The target is the STE50 protein of Saccharomyces cerevisiae.

Target sequence: GSHMNNEDFSQWSVDDVITWCISTLEVEETDPLCQRLRENDIVGDLLPELCLQDCQDLCDGDLNKAIKFKILINKMRDSKLEWKD

Starting antibody Fv, numbered sequentially along the heavy (H:) and light (L:) chains: VH: EVQLQESGPSLVKPSQTLSLTCSVTGDSITDGLWSWIRKFPGNKLEYMGYILYDDEIYYHPSLKSRISITRDTSKNQYYLQLNSVTTEDTATYYCARDPPDYWGQGTSVTVSS VL: DIVLTQSPATLSVTPGDSVSLSCRASQSVSKQLHWYQQKSHESPRLLIKYASELASGIPSRFSGSGSGTDFTLSINSVETEDFGMYFCQQTNNNPLTFGGGTKLEIK

All structures here are predicted, and the outcomes are computed from their interfaces rather than measured.

## Design 1: light 92

L:Asn92→Leu, in CDR-L3, comes out far ahead of the starting design in the prediction. Both residues hydrogen-bond to target Gln56 through their backbone, but leucine also rests against Gly61. A glycine leaves the target's loop exposed, and covering it with a nonpolar side chain may explain the gain. Elsewhere, H:Asp31 forms a salt bridge with Lys75 and L:Thr91 meets Leu63, while H:Leu52 takes over contact with Ile71 from H:Tyr53. This becomes the working design.

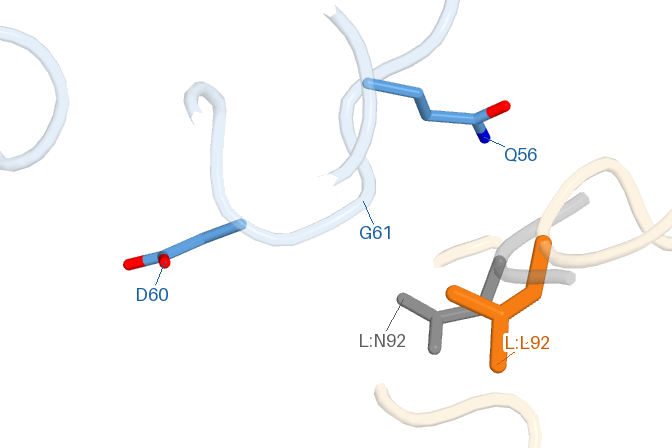
L:Asn92→Leu beside target Gln56, Asp60 and Gly61, with the old side chain gray, the new one orange and the target's residues blue. In every panel, a dashed line is a polar contact in that particular model; a bond that most other predictions lack is treated as absent in the text.

## Design 2: light 91

L:Thr91→Val falls behind the working design in the prediction. Valine has nearly the shape of threonine, and it preserves both the backbone hydrogen bond to Gln56 and the packing against Leu63. The missing hydroxyl may matter to the conformation of CDR-L3, but the contacts do not explain the setback. Threonine stays.

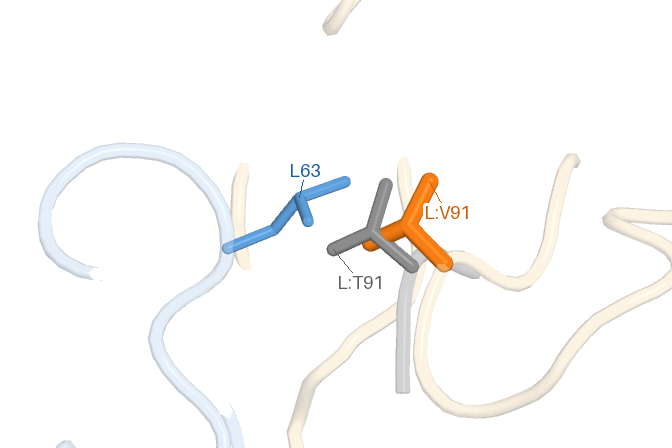
L:Thr91→Val beside target Leu63.

## Design 3: light 55

With L:Ala55→Gln, the prediction is essentially unchanged. Neither residue at this CDR-L2 position makes lasting contact with the target, so the added amide has no evident partner there. Alanine is retained.

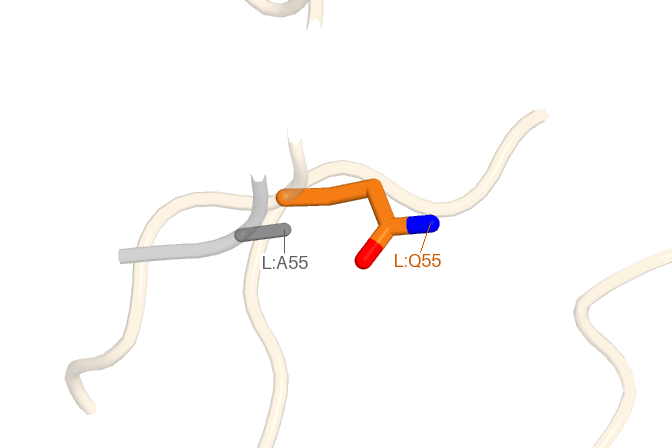
L:Ala55→Gln, with no target residue near enough to draw.

## Design 4: heavy 32, 52 and 56, light 50

Together, H:Gly32→Ala, H:Leu52→Phe, H:Glu56→Arg and L:Tyr50→His come out far behind in the prediction. In CDR-H2, H:Glu56 lies against Cys51 and Leu52 of the target and hydrogen-bonds to the Leu52 backbone, whereas arginine only grazes them. H:Phe52 keeps Lys70 and Ile71 and adds Ile67, L:His50 preserves the contacts with Asp62, and H:Ala32 remains at the edge of Ile71.

Arginine cannot replace a carboxylate as a hydrogen-bond acceptor, which makes it the likeliest culprit, although the mutations are not separated. None is kept.

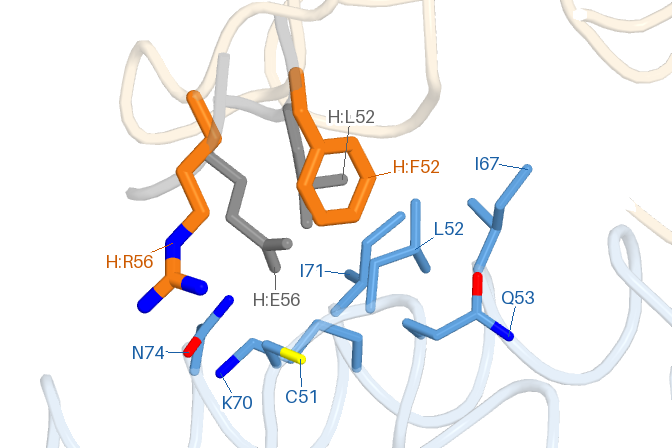
H:Leu52→Phe and H:Glu56→Arg among target Cys51, Leu52, Ile67, Lys70 and Ile71.

## Design 5: light 92

The prediction puts L:Leu92→Tyr behind the working design. Like leucine, tyrosine contacts Gly61 and bonds to Gln56 through its backbone. It also packs against Asp60 and hydrogen-bonds to it, while L:Asn93 gains a bond to Gln53. The added contacts do not account for the result, though exposed hydrogen bonds may bring little benefit when they merely replace bonds to water. Leucine remains.

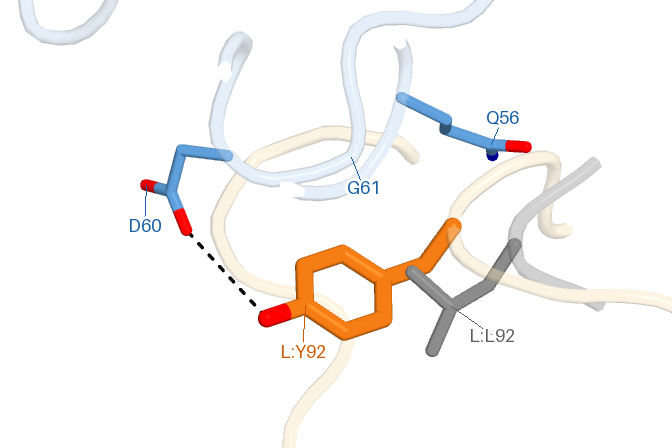
L:Leu92→Tyr beside target Gln56, Asp60 and Gly61.

## Design 6: heavy 99

H:Pro99→Leu, in CDR-H3, comes out ahead in the prediction. Proline packs against Asn64 and leucine only brushes it, so the benefit probably arises elsewhere. H:Asp98 now lies against Ile67, H:Tyr53 reaches Arg77, and L:Tyr50 bonds to the Asn64 backbone, although L:Leu92 loses its bond to Gln56. Removing proline's ring may let the loop settle more comfortably against the target's helix. The mutation joins the working design.

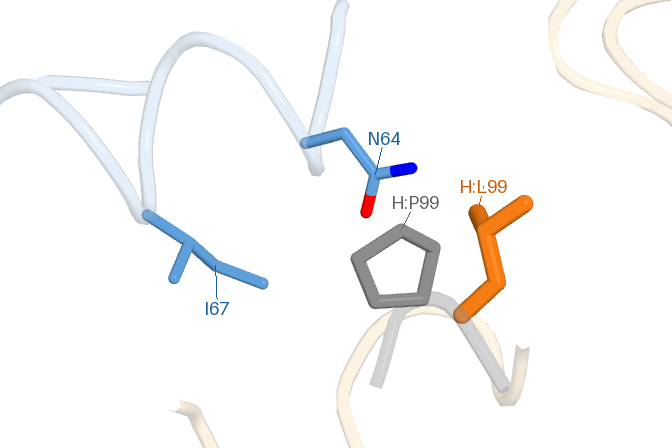
H:Pro99→Leu beside target Asn64 and Ile67.

## Design 7: heavy 98 and 101, light 91 and 92

Combining H:Asp98→Asn, H:Asp101→Asn, L:Thr91→Pro and L:Leu92→Met leaves the design far behind in the prediction. H:Asn98 loosens the contact with Ile67, H:Asn101 loses the aspartate's hydrogen bond to Asn64, and H:Tyr53 leaves Arg77. In the light chain, L:Pro91 keeps threonine's contacts and L:Met92 restores the backbone bond to Gln56.

The direct losses fall in CDR-H3, suggesting that its carboxylates help position it, but the light-chain changes could also contribute. The whole set is dropped.

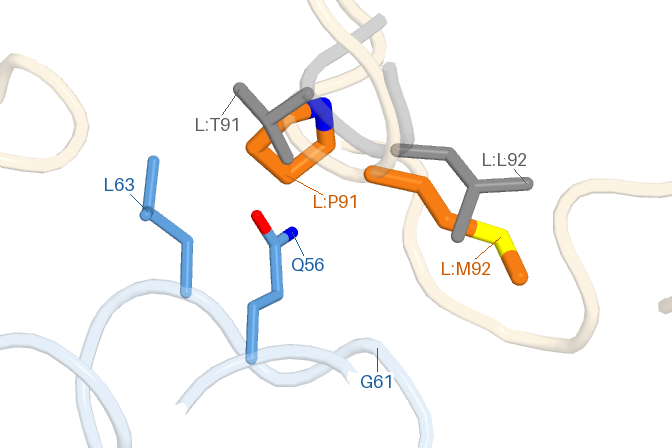
L:Thr91→Pro and L:Leu92→Met near target Gln56, Gly61 and Leu63.

## Design 8: heavy 55

H:Asp55→Arg comes out level with the working design in the prediction. The aspartate, in CDR-H2, forms a salt bridge with Arg77. Arginine sits close to that like charge but pairs with Asp78 instead, and H:Tyr53 loses touch with Arg77. With opposite charges adjacent on the target, the reversal seems to trade one partner for another. Aspartate is kept.

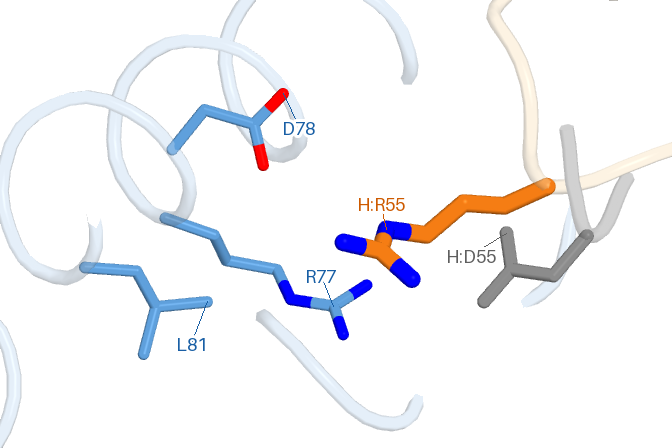
H:Asp55→Arg near target Arg77, Asp78 and Leu81.

## Design 9: heavy 99

H:Leu99→His makes no real difference to the prediction. Histidine skims Leu63 and Asn64, engaging the target little more than leucine does. L:Leu92 regains Gln56 and Gly61, while H:Tyr53 loses Arg77 and L:Tyr50 loses its bond to the Asn64 backbone. Such different side chains faring alike suggests that leucine's earlier advantage comes from replacing proline. The working design is unchanged.

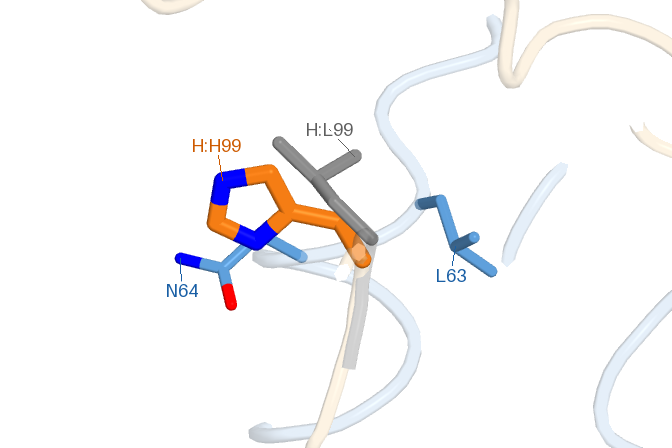
H:Leu99→His beside target Leu63 and Asn64.

## Design 10: heavy 32

On its own, H:Gly32→Ala is neither ahead nor behind in the prediction. Glycine at this CDR-H1 position lies at the fringe of Ile67 and Ile71, and alanine only grazes Ile71. H:Tyr53 again parts from Arg77. The methyl group appears tolerated, making it an unlikely cause of the drop in design 4. It is not carried forward.

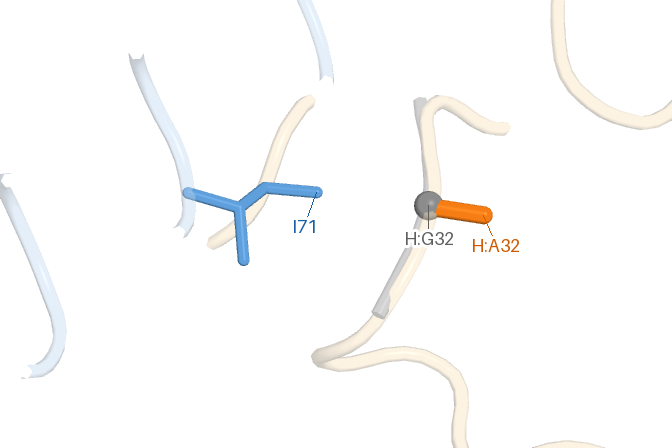
H:Gly32→Ala beside target Ile71.

## Design 11: heavy 50, 52, 53 and 101

H:Tyr50→Phe, H:Leu52→Asn, H:Tyr53→Phe and H:Asp101→Asn together land far behind in the prediction. The complex cannot be modelled with confidence, so the new contacts are unknown.

In the working design, H:Tyr50 and H:Leu52 pack against target Leu52, and H:Leu52 also covers Lys70 and Ile71. H:Tyr53 hydrogen-bonds to Asp78, and H:Asp101 to Asn64. Placing polar asparagine on a largely nonpolar patch is one plausible cause, but no mutation can be singled out. All are discarded.

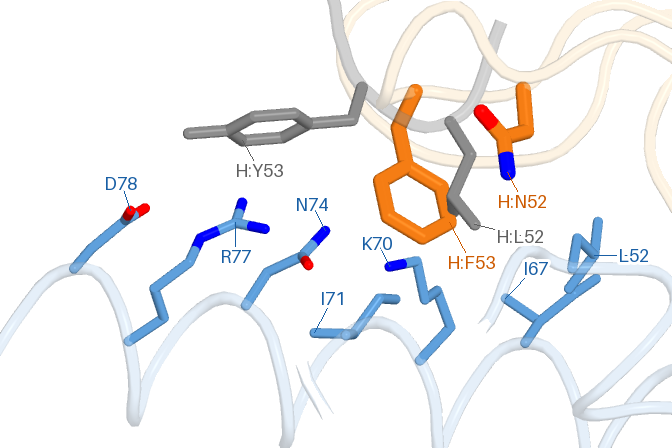
H:Tyr53→Phe and H:Leu52→Asn with target Leu52, Lys70, Ile71, Asn74, Arg77 and Asp78.

## Design 12: heavy 50

For H:Tyr50→Leu, the predicted outcome is a tie. The shorter side chain no longer reaches target Leu52, but the rest of CDR-H2 adjusts. H:Leu52 picks up Ile67, H:Asp55 pairs with Lys70, and H:Tyr53 gains Ile71 while losing Arg77 and its bond to Asp78. These shifts may offset the missing ring, which appears dispensable here. The working design keeps tyrosine.

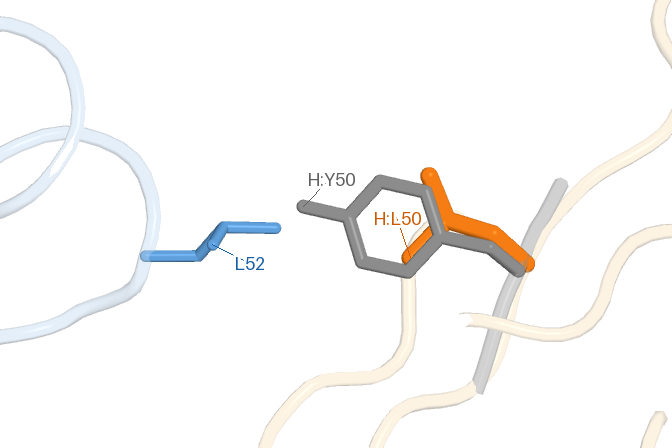
H:Tyr50→Leu beside target Leu52.

## Design 13: heavy 55 and 98, light 50 and 91

The prediction places H:Asp55→Tyr, H:Asp98→Ser, L:Tyr50→Trp and L:Thr91→Tyr, made together, far behind. H:Tyr55 gives up the salt bridge with Arg77, and H:Ser98 has little contact with Ile67. L:Trp50 still lies against Asp62 but lacks tyrosine's hydrogen bonds to Asp62 and the Asn64 backbone. L:Tyr91 loses the bond to Gln56 and merely skirts the stretch from Gly61 to Asn64.

New packing elsewhere, including H:Leu99 against Ile67, apparently cannot make up for the lost polar contacts. The blame cannot be divided, and none of these mutations is adopted.

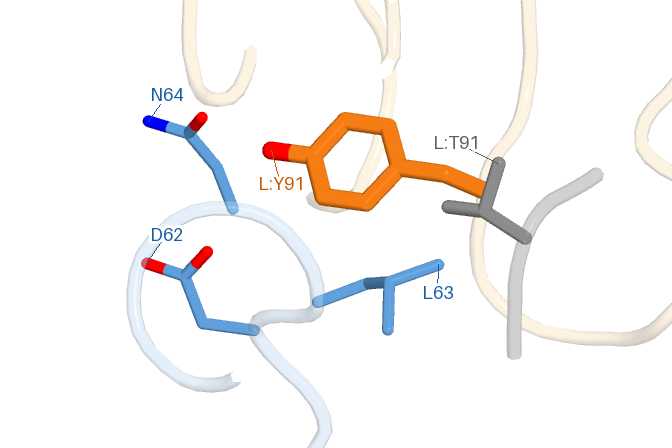
L:Thr91→Tyr near target Asp62, Leu63 and Asn64.

## Design 14: heavy 53, 54 and 99, light 32

H:Tyr53→Ala, H:Asp54→Pro, H:Leu99→Gln and L:Gln32→Phe jointly come out ahead in the prediction. In CDR-L1, L:Phe32 spreads over Asp60, Gly61 and Asp62, where glutamine meets only Gly61. H:Gln99 hydrogen-bonds to Asn64, which leucine's side chain cannot do. L:Tyr50 exchanges its bond with the Asn64 backbone for one with the side chain, and L:Leu92 recovers Gln56.

Meanwhile, H:Ala53 surrenders tyrosine's packing against Asn74, Arg77 and Asp78, along with the bond to Asp78. H:Pro54, like the aspartate before it, has no stable contact. A flat ring on the glycine loop and an amide facing Asn64 are plausible sources of the gain, but neither is tested alone. All four enter the working design.

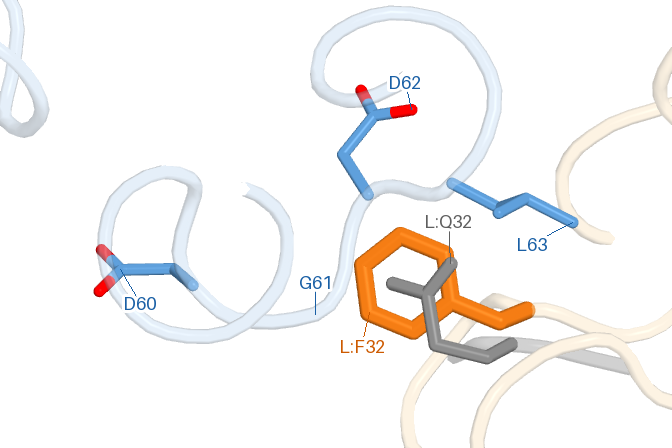
L:Gln32→Phe beside target Asp60, Gly61, Asp62 and Leu63.

## Design 15: heavy 56

H:Glu56→Leu sends the design far behind in the prediction. Glutamate packs against Cys51 and Leu52 and hydrogen-bonds to the Leu52 backbone, while leucine holds no lasting contact. The binder shifts on the target, and H:Asp55 loses its salt bridge with Arg77. This suggests that the carboxylate anchors the pose in a way a nonpolar side chain cannot, consistent with the arginine in design 4. Glutamate stays.

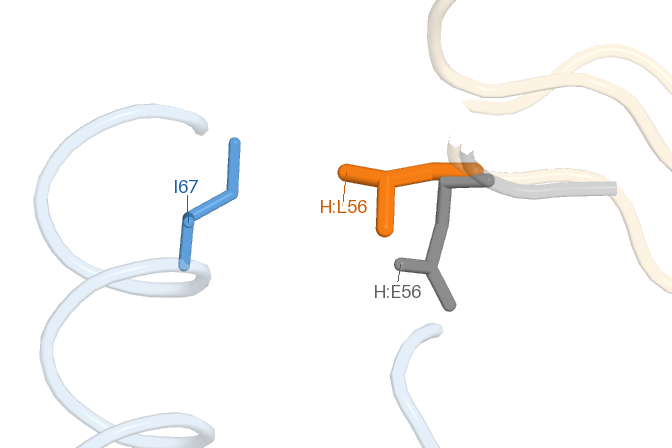
H:Glu56→Leu with target Ile67, the old binder laid onto the new pose.

## Design 16: heavy 30

The prediction hardly moves with H:Thr30→Asp. Both residues sit at the margin of Ile71 and Lys75. The new carboxylate forms no salt bridge with the lysine, which H:Asp31 already engages, so a nearby opposite charge seems insufficient by itself. Threonine is retained.

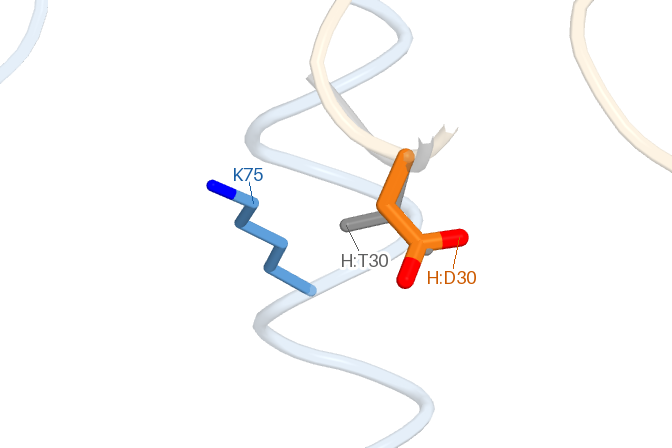
H:Thr30→Asp near target Lys75.

## Design 17: heavy 57

H:Ile57→Thr finishes even with the working design in the prediction. Although it neighbours H:Glu56, this position has no persistent target contact with either side chain. H:Ala53 gains a backbone hydrogen bond to Asn74, while H:Leu52 loses Ile71 and H:Asp55 loses Arg77, changes that may roughly cancel. Isoleucine remains.

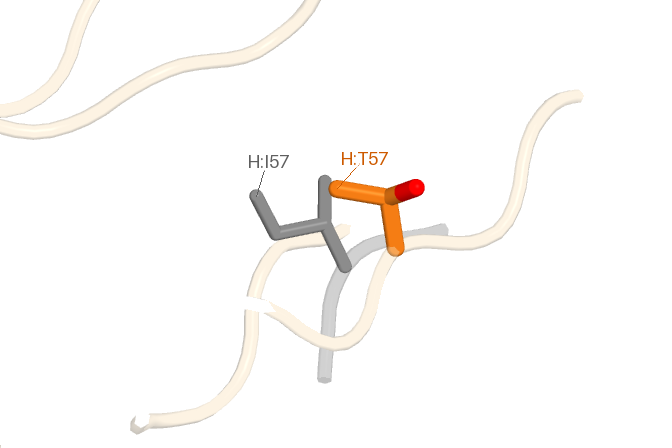
H:Ile57→Thr, with no target residue within drawing range.

## Design 18: heavy 53

Restoring the original residue with H:Ala53→Tyr leaves the prediction about where it was. Alanine only brushes Asn74, and tyrosine bonds to it through the backbone without recovering its former side-chain contacts. The contacts of H:Leu52 with Ile71 and H:Asp55 with Arg77 disappear. Since either residue serves, the gain in design 14 probably comes from the other mutations. Alanine is kept.

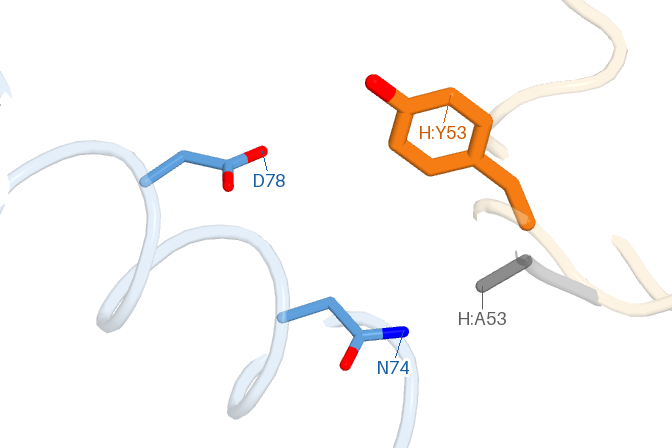
H:Ala53→Tyr near target Asn74 and Asp78.

## The final design

Design 14 is the best overall, far ahead of the start in the prediction and with a confidently modelled interface. It carries H:Tyr53→Ala, H:Asp54→Pro, H:Pro99→Gln, L:Gln32→Phe and L:Asn92→Leu.

Final sequence: VH: EVQLQESGPSLVKPSQTLSLTCSVTGDSITDGLWSWIRKFPGNKLEYMGYILAPDEIYYHPSLKSRISITRDTSKNQYYLQLNSVTTEDTATYYCARDQPDYWGQGTSVTVSS VL: DIVLTQSPATLSVTPGDSVSLSCRASQSVSKFLHWYQQKSHESPRLLIKYASELASGIPSRFSGSGSGTDFTLSINSVETEDFGMYFCQQTLNNPLTFGGGTKLEIK

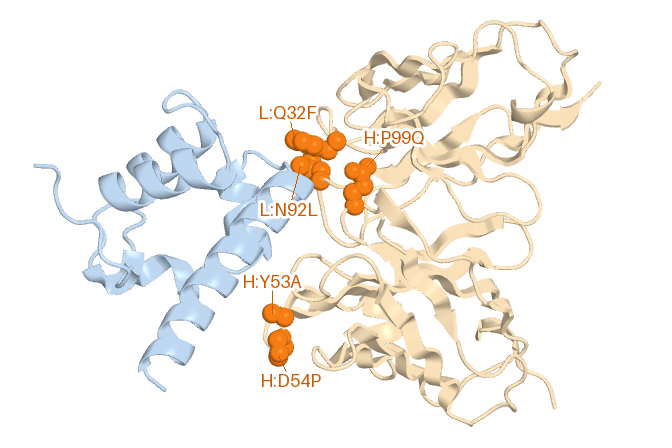
The final complex, with the target pale blue, the binder pale orange and side chains that differ from the start as orange spheres.

## What this target wants

The predictions favor glutamate at H:56, bonded to the backbone of target Leu52, and leucine over asparagine or tyrosine at L:92, near Gln56 and Gly61. They prefer threonine to valine at L:91, beside Leu63. The best design also covers the Asp60 to Asp62 loop with aromatic L:Phe32 and L:Tyr50, and offers Asn64 hydrogen bonds from L:Tyr50 and H:Gln99, though the support for these comes from combined mutations.

Along the target's helix, H:Leu33, H:Leu52 and H:Asp98 pack against the patch formed by Ile67, Lys70 and Ile71. At the rim, H:Asp31 and H:Asp55 pair with Lys75 and Arg77, although H:55 also accepts arginine. The substitutions tried singly at H:30, H:32, H:50, H:53, H:57 and L:55 change little.

The predictions argue against replacing H:Glu56 and against proline at H:99. More tentatively, they disfavor a polar residue at H:52, a bulky one at L:91 and removal of the CDR-H3 aspartates, since each appears only in combinations that fall far behind.